The target is a TIGR02646 family protein from Bacteroidota, or possibly one domain of it.

Target sequence: MKYIKKKEAPEFFITDVMGLSKWSEYDSKKKKRLKKYILENEQSHLCCYCEKLITEDKTMSHVEHVKPKSIDLHALTFDYSNLLVSCEGNHFNEIGDNSRYTCGQIKGQDFDEKKFLNPTLIHDISSYFKFDIETGLISSSGKNNVNAEFTYKILNLNGYNNRLAEARKIAKDSLIRNFSQIPLDNRKVMLKNYLSNDSNEFITFLRYVFRDYI

Starting minibinder: MDKLEKKEKNIKNIMEIMMILFQLDQNLRAYLAARRASGGKGTESEDEIRKIIKYQIEKIFKLIEKLKQ

Every structure and effect described here comes from computational prediction, not measurement.

## Candidate 1: M19H and A34M

In the binder's first helix, M19 rests against the target's Y194 and A34 against its F92. Predicted binding after M19H and A34M is much weaker than for the starting design, which remains the current lead. No reliable binding pose emerges. A polar histidine may suit the surface around Y194 poorly, or methionine may crowd F92.

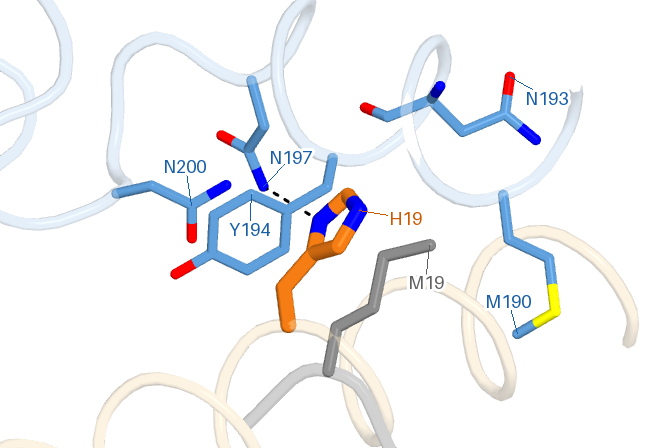
M19H near target M190, N193 and Y194, with the old side chain in gray, the new one in orange and target residues in blue. Dashes in these pictures mark polar contacts in a single prediction; only those that persist from model to model count as bonds in the text.

## Candidate 2: F22H

The binder's F22, also in the first helix, nestles against target N178, F179 and I182. Predicted affinity after F22H: sharply reduced. The complex has no dependable arrangement. Histidine keeps a flat ring but is smaller and more polar, probably a poor match for greasy F179 and I182.

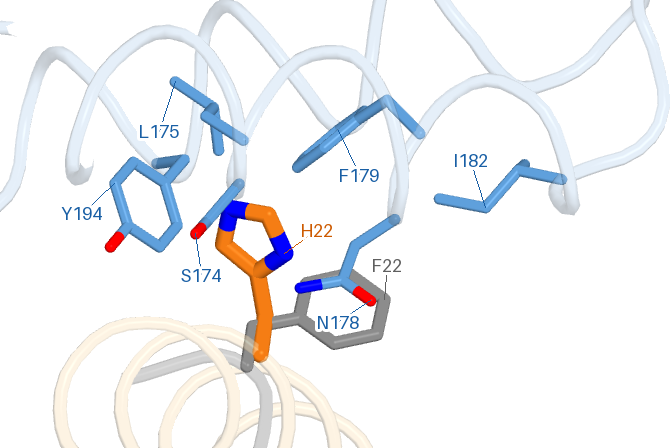
F22H laid onto the earlier design's pose, near target N178, F179 and I182.

## Candidate 3: F22A and K51R

F22A removes that ring, while K51R changes a second-helix lysine that lies against target D57 and M60, forming a salt bridge with D57 and a hydrogen bond with T59. The pair greatly reduces predicted binding, leaving no credible pose. Arginine keeps the charge, so the missing ring is the likelier cause, though neither mutation is tested alone.

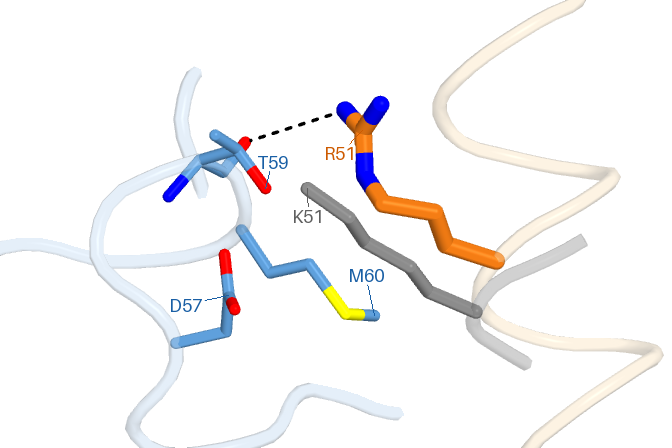
K51R beside target D57, T59 and M60.

## Candidate 4: Q26N

Midway along the binder's first helix, Q26 touches target A171 and hydrogen-bonds to E201. Q26N in the binder: likely a far poorer binder than the current lead. Its placement on the target is uncertain. Asparagine offers the same amide on a shorter arm, which may not span both partners.

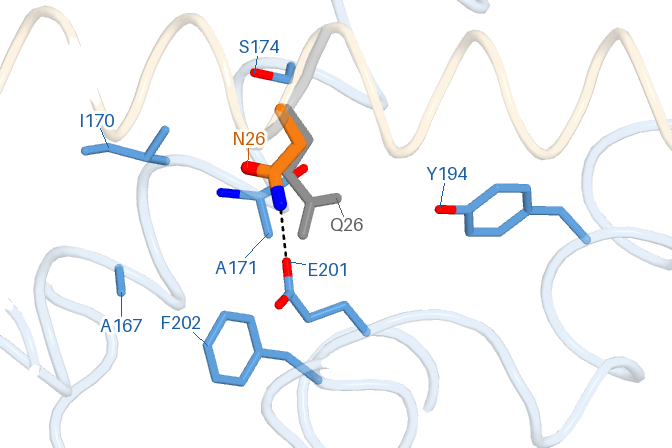
Q26N among target I170, A171 and E201.

## Candidate 5: Q26L and G42A

Q26L replaces the same glutamine, and G42A alters a binder loop residue that only grazes target N93 and I95. The variant's predicted affinity drops steeply, with no convincing pose. Leucine cannot hydrogen-bond to E201, but losing glycine's flexibility in the loop could also matter.

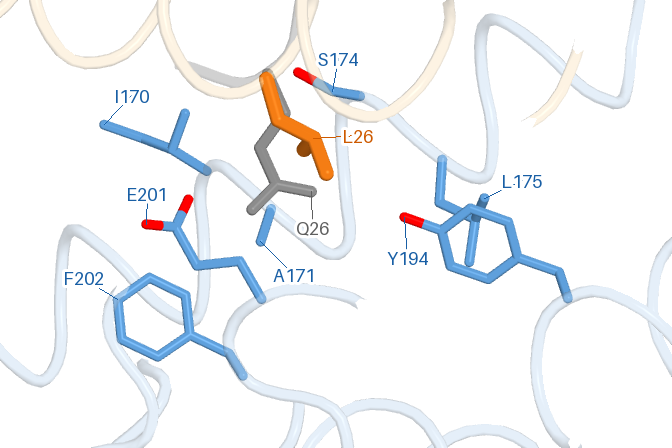
Q26L near target I170, A171 and E201.

## Candidate 6: F22Y and S45A

F22Y adds a hydroxyl to the ring facing target F179 and I182. S45A removes one from a second-helix serine touching target F92. Predicted binding after these mutations is much weaker, and no pose is trustworthy. Tyrosine's polar tip may be unwelcome in a hydrophobic patch, although S45A could share the blame.

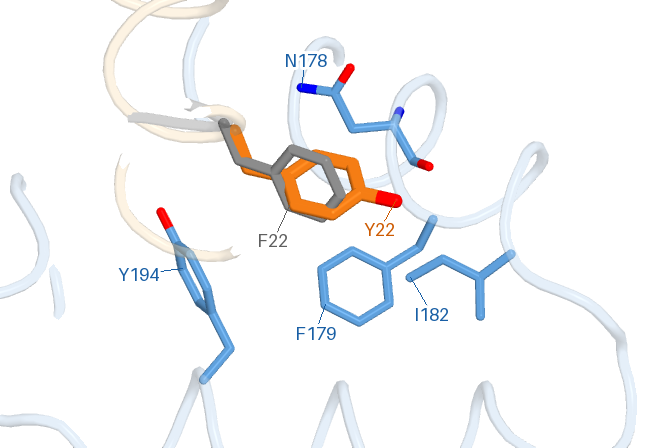
F22Y laid onto the earlier design's pose, near target F179, I182 and Y194.

## Candidate 7: Q26H and A34Q

These first-helix mutations replace the glutamine contacting target A171 and E201 and the alanine beside target F92. Predicted affinity after Q26H and A34Q: improved. Both carry forward into the current lead.

H26 lies against target I170 as well as A171, though without the E201 hydrogen bond in this model. Q34 keeps the F92 contact, and the binder's M19 picks up target M190. Histidine may supply a broader packing surface while staying polar, but the gain belongs to the pair.

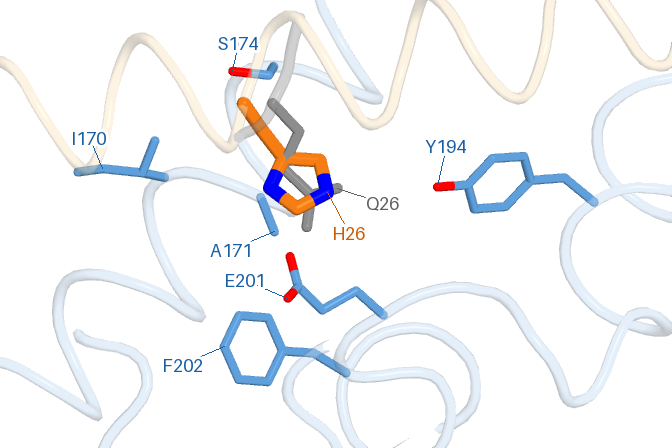
Q26H beside target I170, A171 and E201.

## Candidate 8: N27L and Q34L

In the binder's first helix, N27 hydrogen-bonds to target E201 and Q34 leans on target F92. Making both leucine reduces predicted binding relative to the current lead.

L34 still meets F92, but L27 only brushes target L53 and E201. The binder's M15 and M19 both lose target M190, despite new contacts elsewhere. Trading a hydrogen bond for so little packing plausibly costs something.

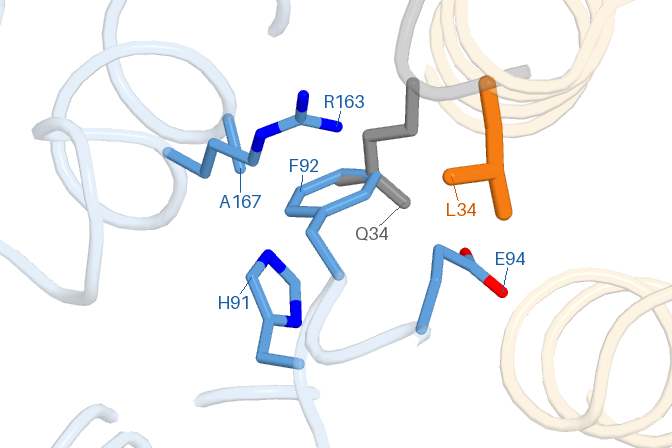
Q34L near target F92, R163 and A167.

## Candidate 9: Y55V

Y55, in the binder's second helix, spreads across target H45, L53 and T55. Y55V in the binder: likely far poorer than the current lead. The prediction finds no reliable docking arrangement. A short, branched valine probably cannot cover the surface that the aromatic ring does.

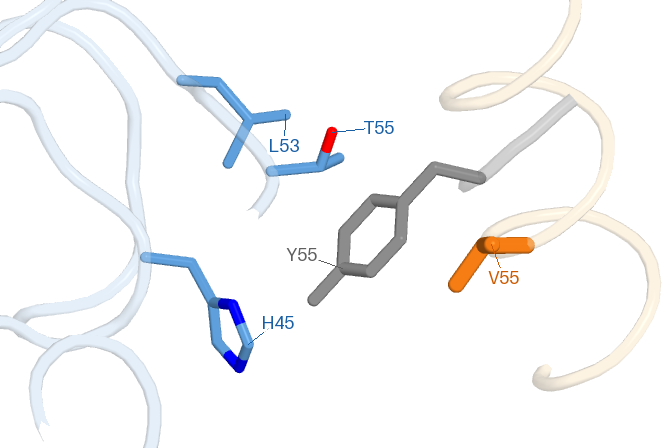
Y55V facing target H45, L53 and T55.

## Candidate 10: D25T and K51N

The binder's first-helix D25 hydrogen-bonds to target N178, while its K51 engages target D57, T59 and M60. With D25T and K51N, predicted affinity falls sharply and the pose becomes uncertain. Each mutation removes a charge, and asparagine cannot form the D57 salt bridge. Either loss could be responsible.

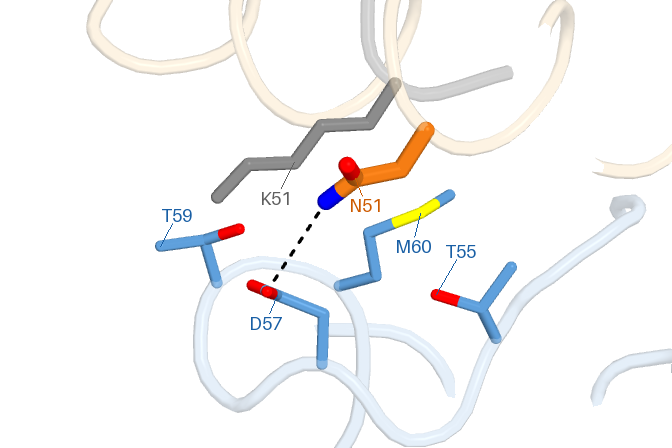
K51N near target D57, T59 and M60.

## Candidate 11: Q34V

This candidate changes only the binder's Q34, which sits against target F92. Predicted binding after Q34V is much weaker.

V34 still touches F92, so that contact does not explain the drop. Farther away, the binder's M15 loses target M190 and its Q23 loses a hydrogen bond to the backbone of target E201, while other contacts appear. Valine branches close to the backbone and is less comfortable in helices than alanine or glutamine, so it may disturb the helix's fit.

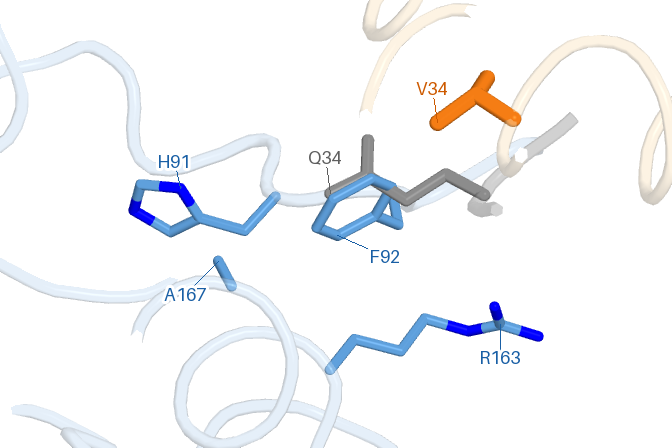
Q34V near target F92, R163 and A167.

## Candidate 12: M15V and D47L

The binder's first-helix M15 rests on target M190, and its second-helix D47 just skims target T59. Predicted affinity after M15V and D47L: greatly reduced.

V15 only grazes target N193, and L47 finds no lasting partner. The binder's Q23 and E44 also lose hydrogen bonds to target E201 and N90, respectively. Methionine's reach may be what is missed, though D47L could contribute.

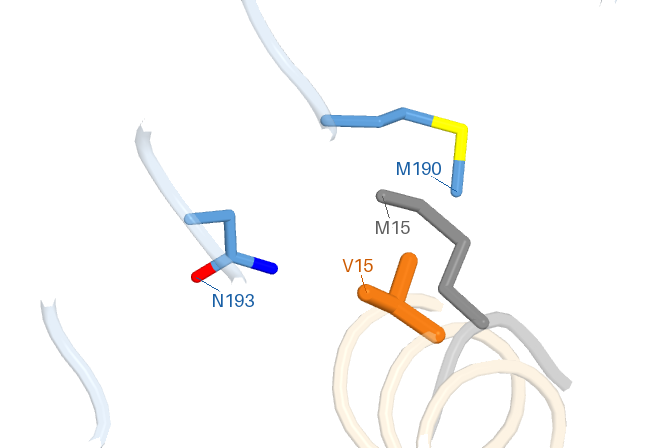
M15V near target M190 and N193.

## Candidate 13: A30I

A30 is a small first-helix binder residue touching target I170. The A30I variant improves predicted binding and becomes the current lead.

I30 reaches target F92 and A167 while keeping I170. The larger hydrophobic side chain probably fills space that alanine leaves open. This apparently outweighs the contacts lost by the binder's M19, with target F179 and M190, and by its H26, with I170.

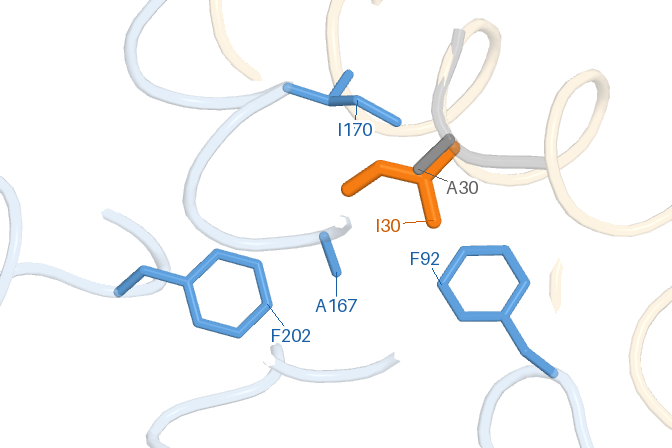
A30I among target F92, A167 and I170.

## Candidate 14: F22W and D25I

In the current lead, F22 contacts target N178, F179, I182 and Y194, while D25 makes a salt bridge with target R177 and a hydrogen bond with N178. F22W and D25I in the binder: likely far poorer than the current lead. No credible pose remains. Tryptophan may be too bulky here, and isoleucine can make neither of aspartate's polar interactions.

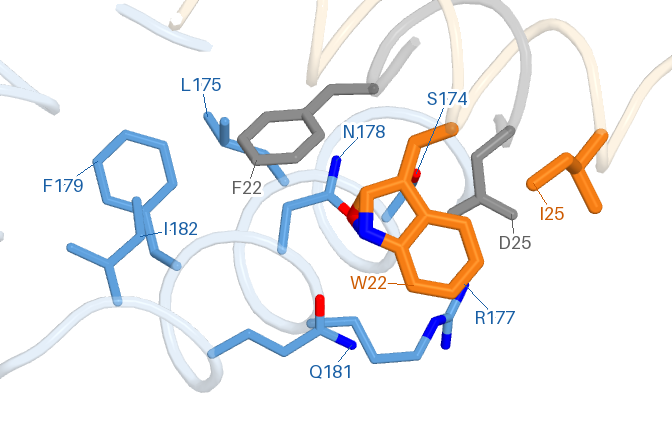
F22W and D25I near target R177, N178, F179 and I182.

## Candidate 15: Q23S and A33R

In the binder's first helix, Q23 lies against target N200 and hydrogen-bonds to it and to the backbone of E201. A33 makes only glancing contact with target I170. With Q23S and A33R, predicted affinity decreases.

S23 hydrogen-bonds to E201 but loses N200. R33 gains packing against target F92 and a salt bridge with E166, while the binder's K51 and Y55 lose packing against target D57 and H45, respectively. The new salt bridge seems insufficient to offset these losses.

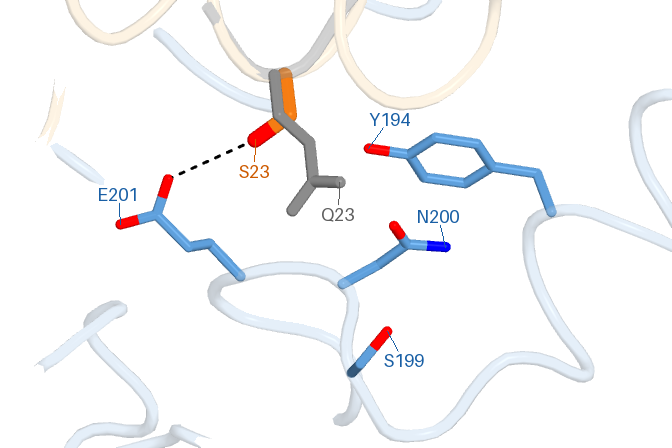
Q23S beside target N200 and E201.

## Candidate 16: I30M and K51H

The binder's I30 touches target F92, A167 and I170, and its K51 contacts target D57, T59 and M60. Predicted binding after I30M and K51H is weaker.

M30 keeps A167 and I170 but misses F92. H51 still lies against D57 and M60 and hydrogen-bonds to D57, yet the salt bridge and T59 bond disappear. The binder's Q23 and N27 also lose hydrogen bonds to target E201. Histidine, short and usually neutral, is probably an incomplete substitute for lysine, though I30M may contribute.

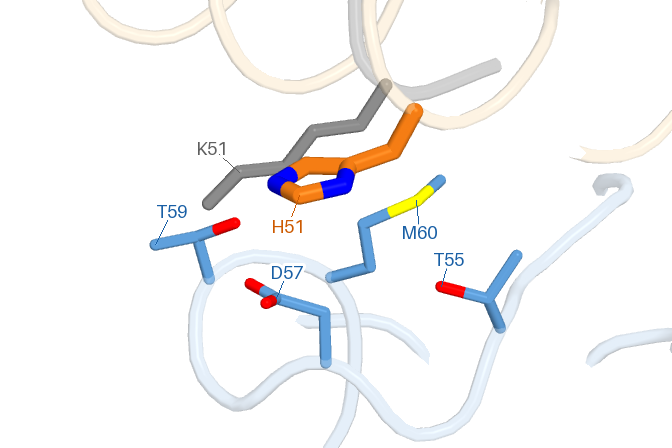
K51H near target D57, T59 and M60.

## Candidate 17: E16N and M19F

In the binder's first helix, E16 has no persistent target contact, while M19 touches target N193 and Y194. Predicted affinity after E16N and M19F: improved. Both mutations are kept.

F19 adds target F179 and M190 to those contacts, and the binder's M15 gains N193. N16 still has no steady partner. A broad nonpolar ring filling this patch is the likeliest explanation, consistent with the poor showing of the H19 variant, though an effect of E16N cannot be excluded.

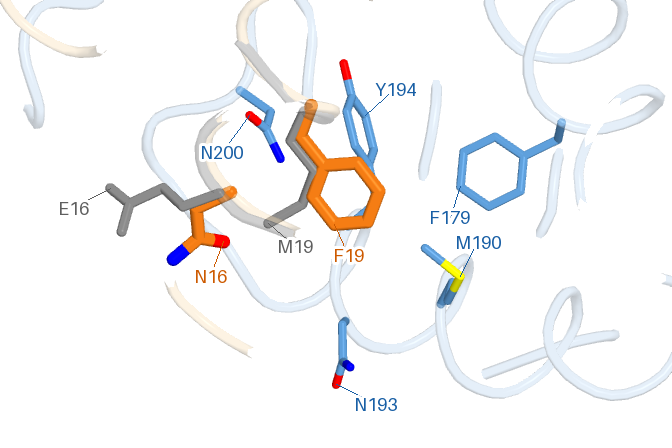
M19F and E16N, with target F179, M190, N193 and Y194.

## What this target wants from a binder

The best design is candidate 17, which carries E16N, M19F, Q26H, A30I and A34Q and is predicted to bind far better than the start.

Final sequence: MDKLEKKEKNIKNIMNIMFILFQLDHNLRIYLAQRRASGGKGTESEDEIRKIIKYQIEKIFKLIEKLKQ

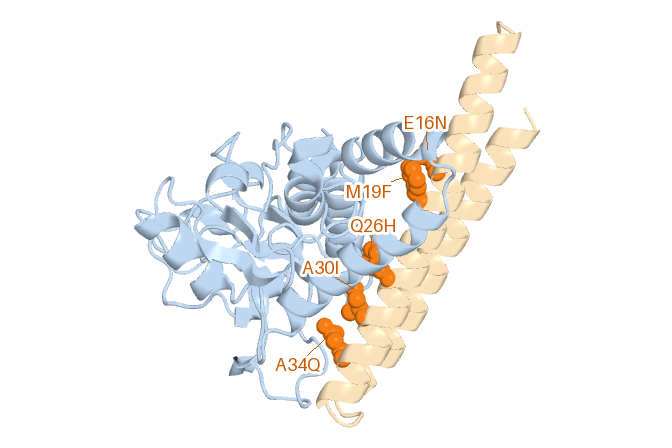
The final complex, with the target in pale blue, the binder in pale orange and the changed side chains as orange spheres.

The predictions favor hydrophobic coverage of target F179, I182, M190 and Y194, supplied by methionines at binder positions 15 and 18 and phenylalanines at 19 and 22. Every variant replacing F22 fares much worse, although only histidine is tested alone. Farther along, they favor isoleucine at 30 against target A167 and I170, and glutamine at 34 beside F92.

Polar side chains with the right reach complete the first helix's interface. In the final model, binder Q23, H26 and N27 all hydrogen-bond to target E201, while D25 pairs with target R177 and N178. On the second helix, the predictions favor keeping Y55's ring against target H45, L53 and T55, and K51's long, positive side chain beside target D57, though K51 is only changed alongside other mutations.

The clearest things to avoid, each predicted to be very costly alone, are histidine at binder position 22, asparagine at 26, and valine at 34 or 55. Added hydrophobicity appears to help where it fills space against nonpolar target residues, whereas variants that put it in place of a hydrogen-bonding side chain rank lower.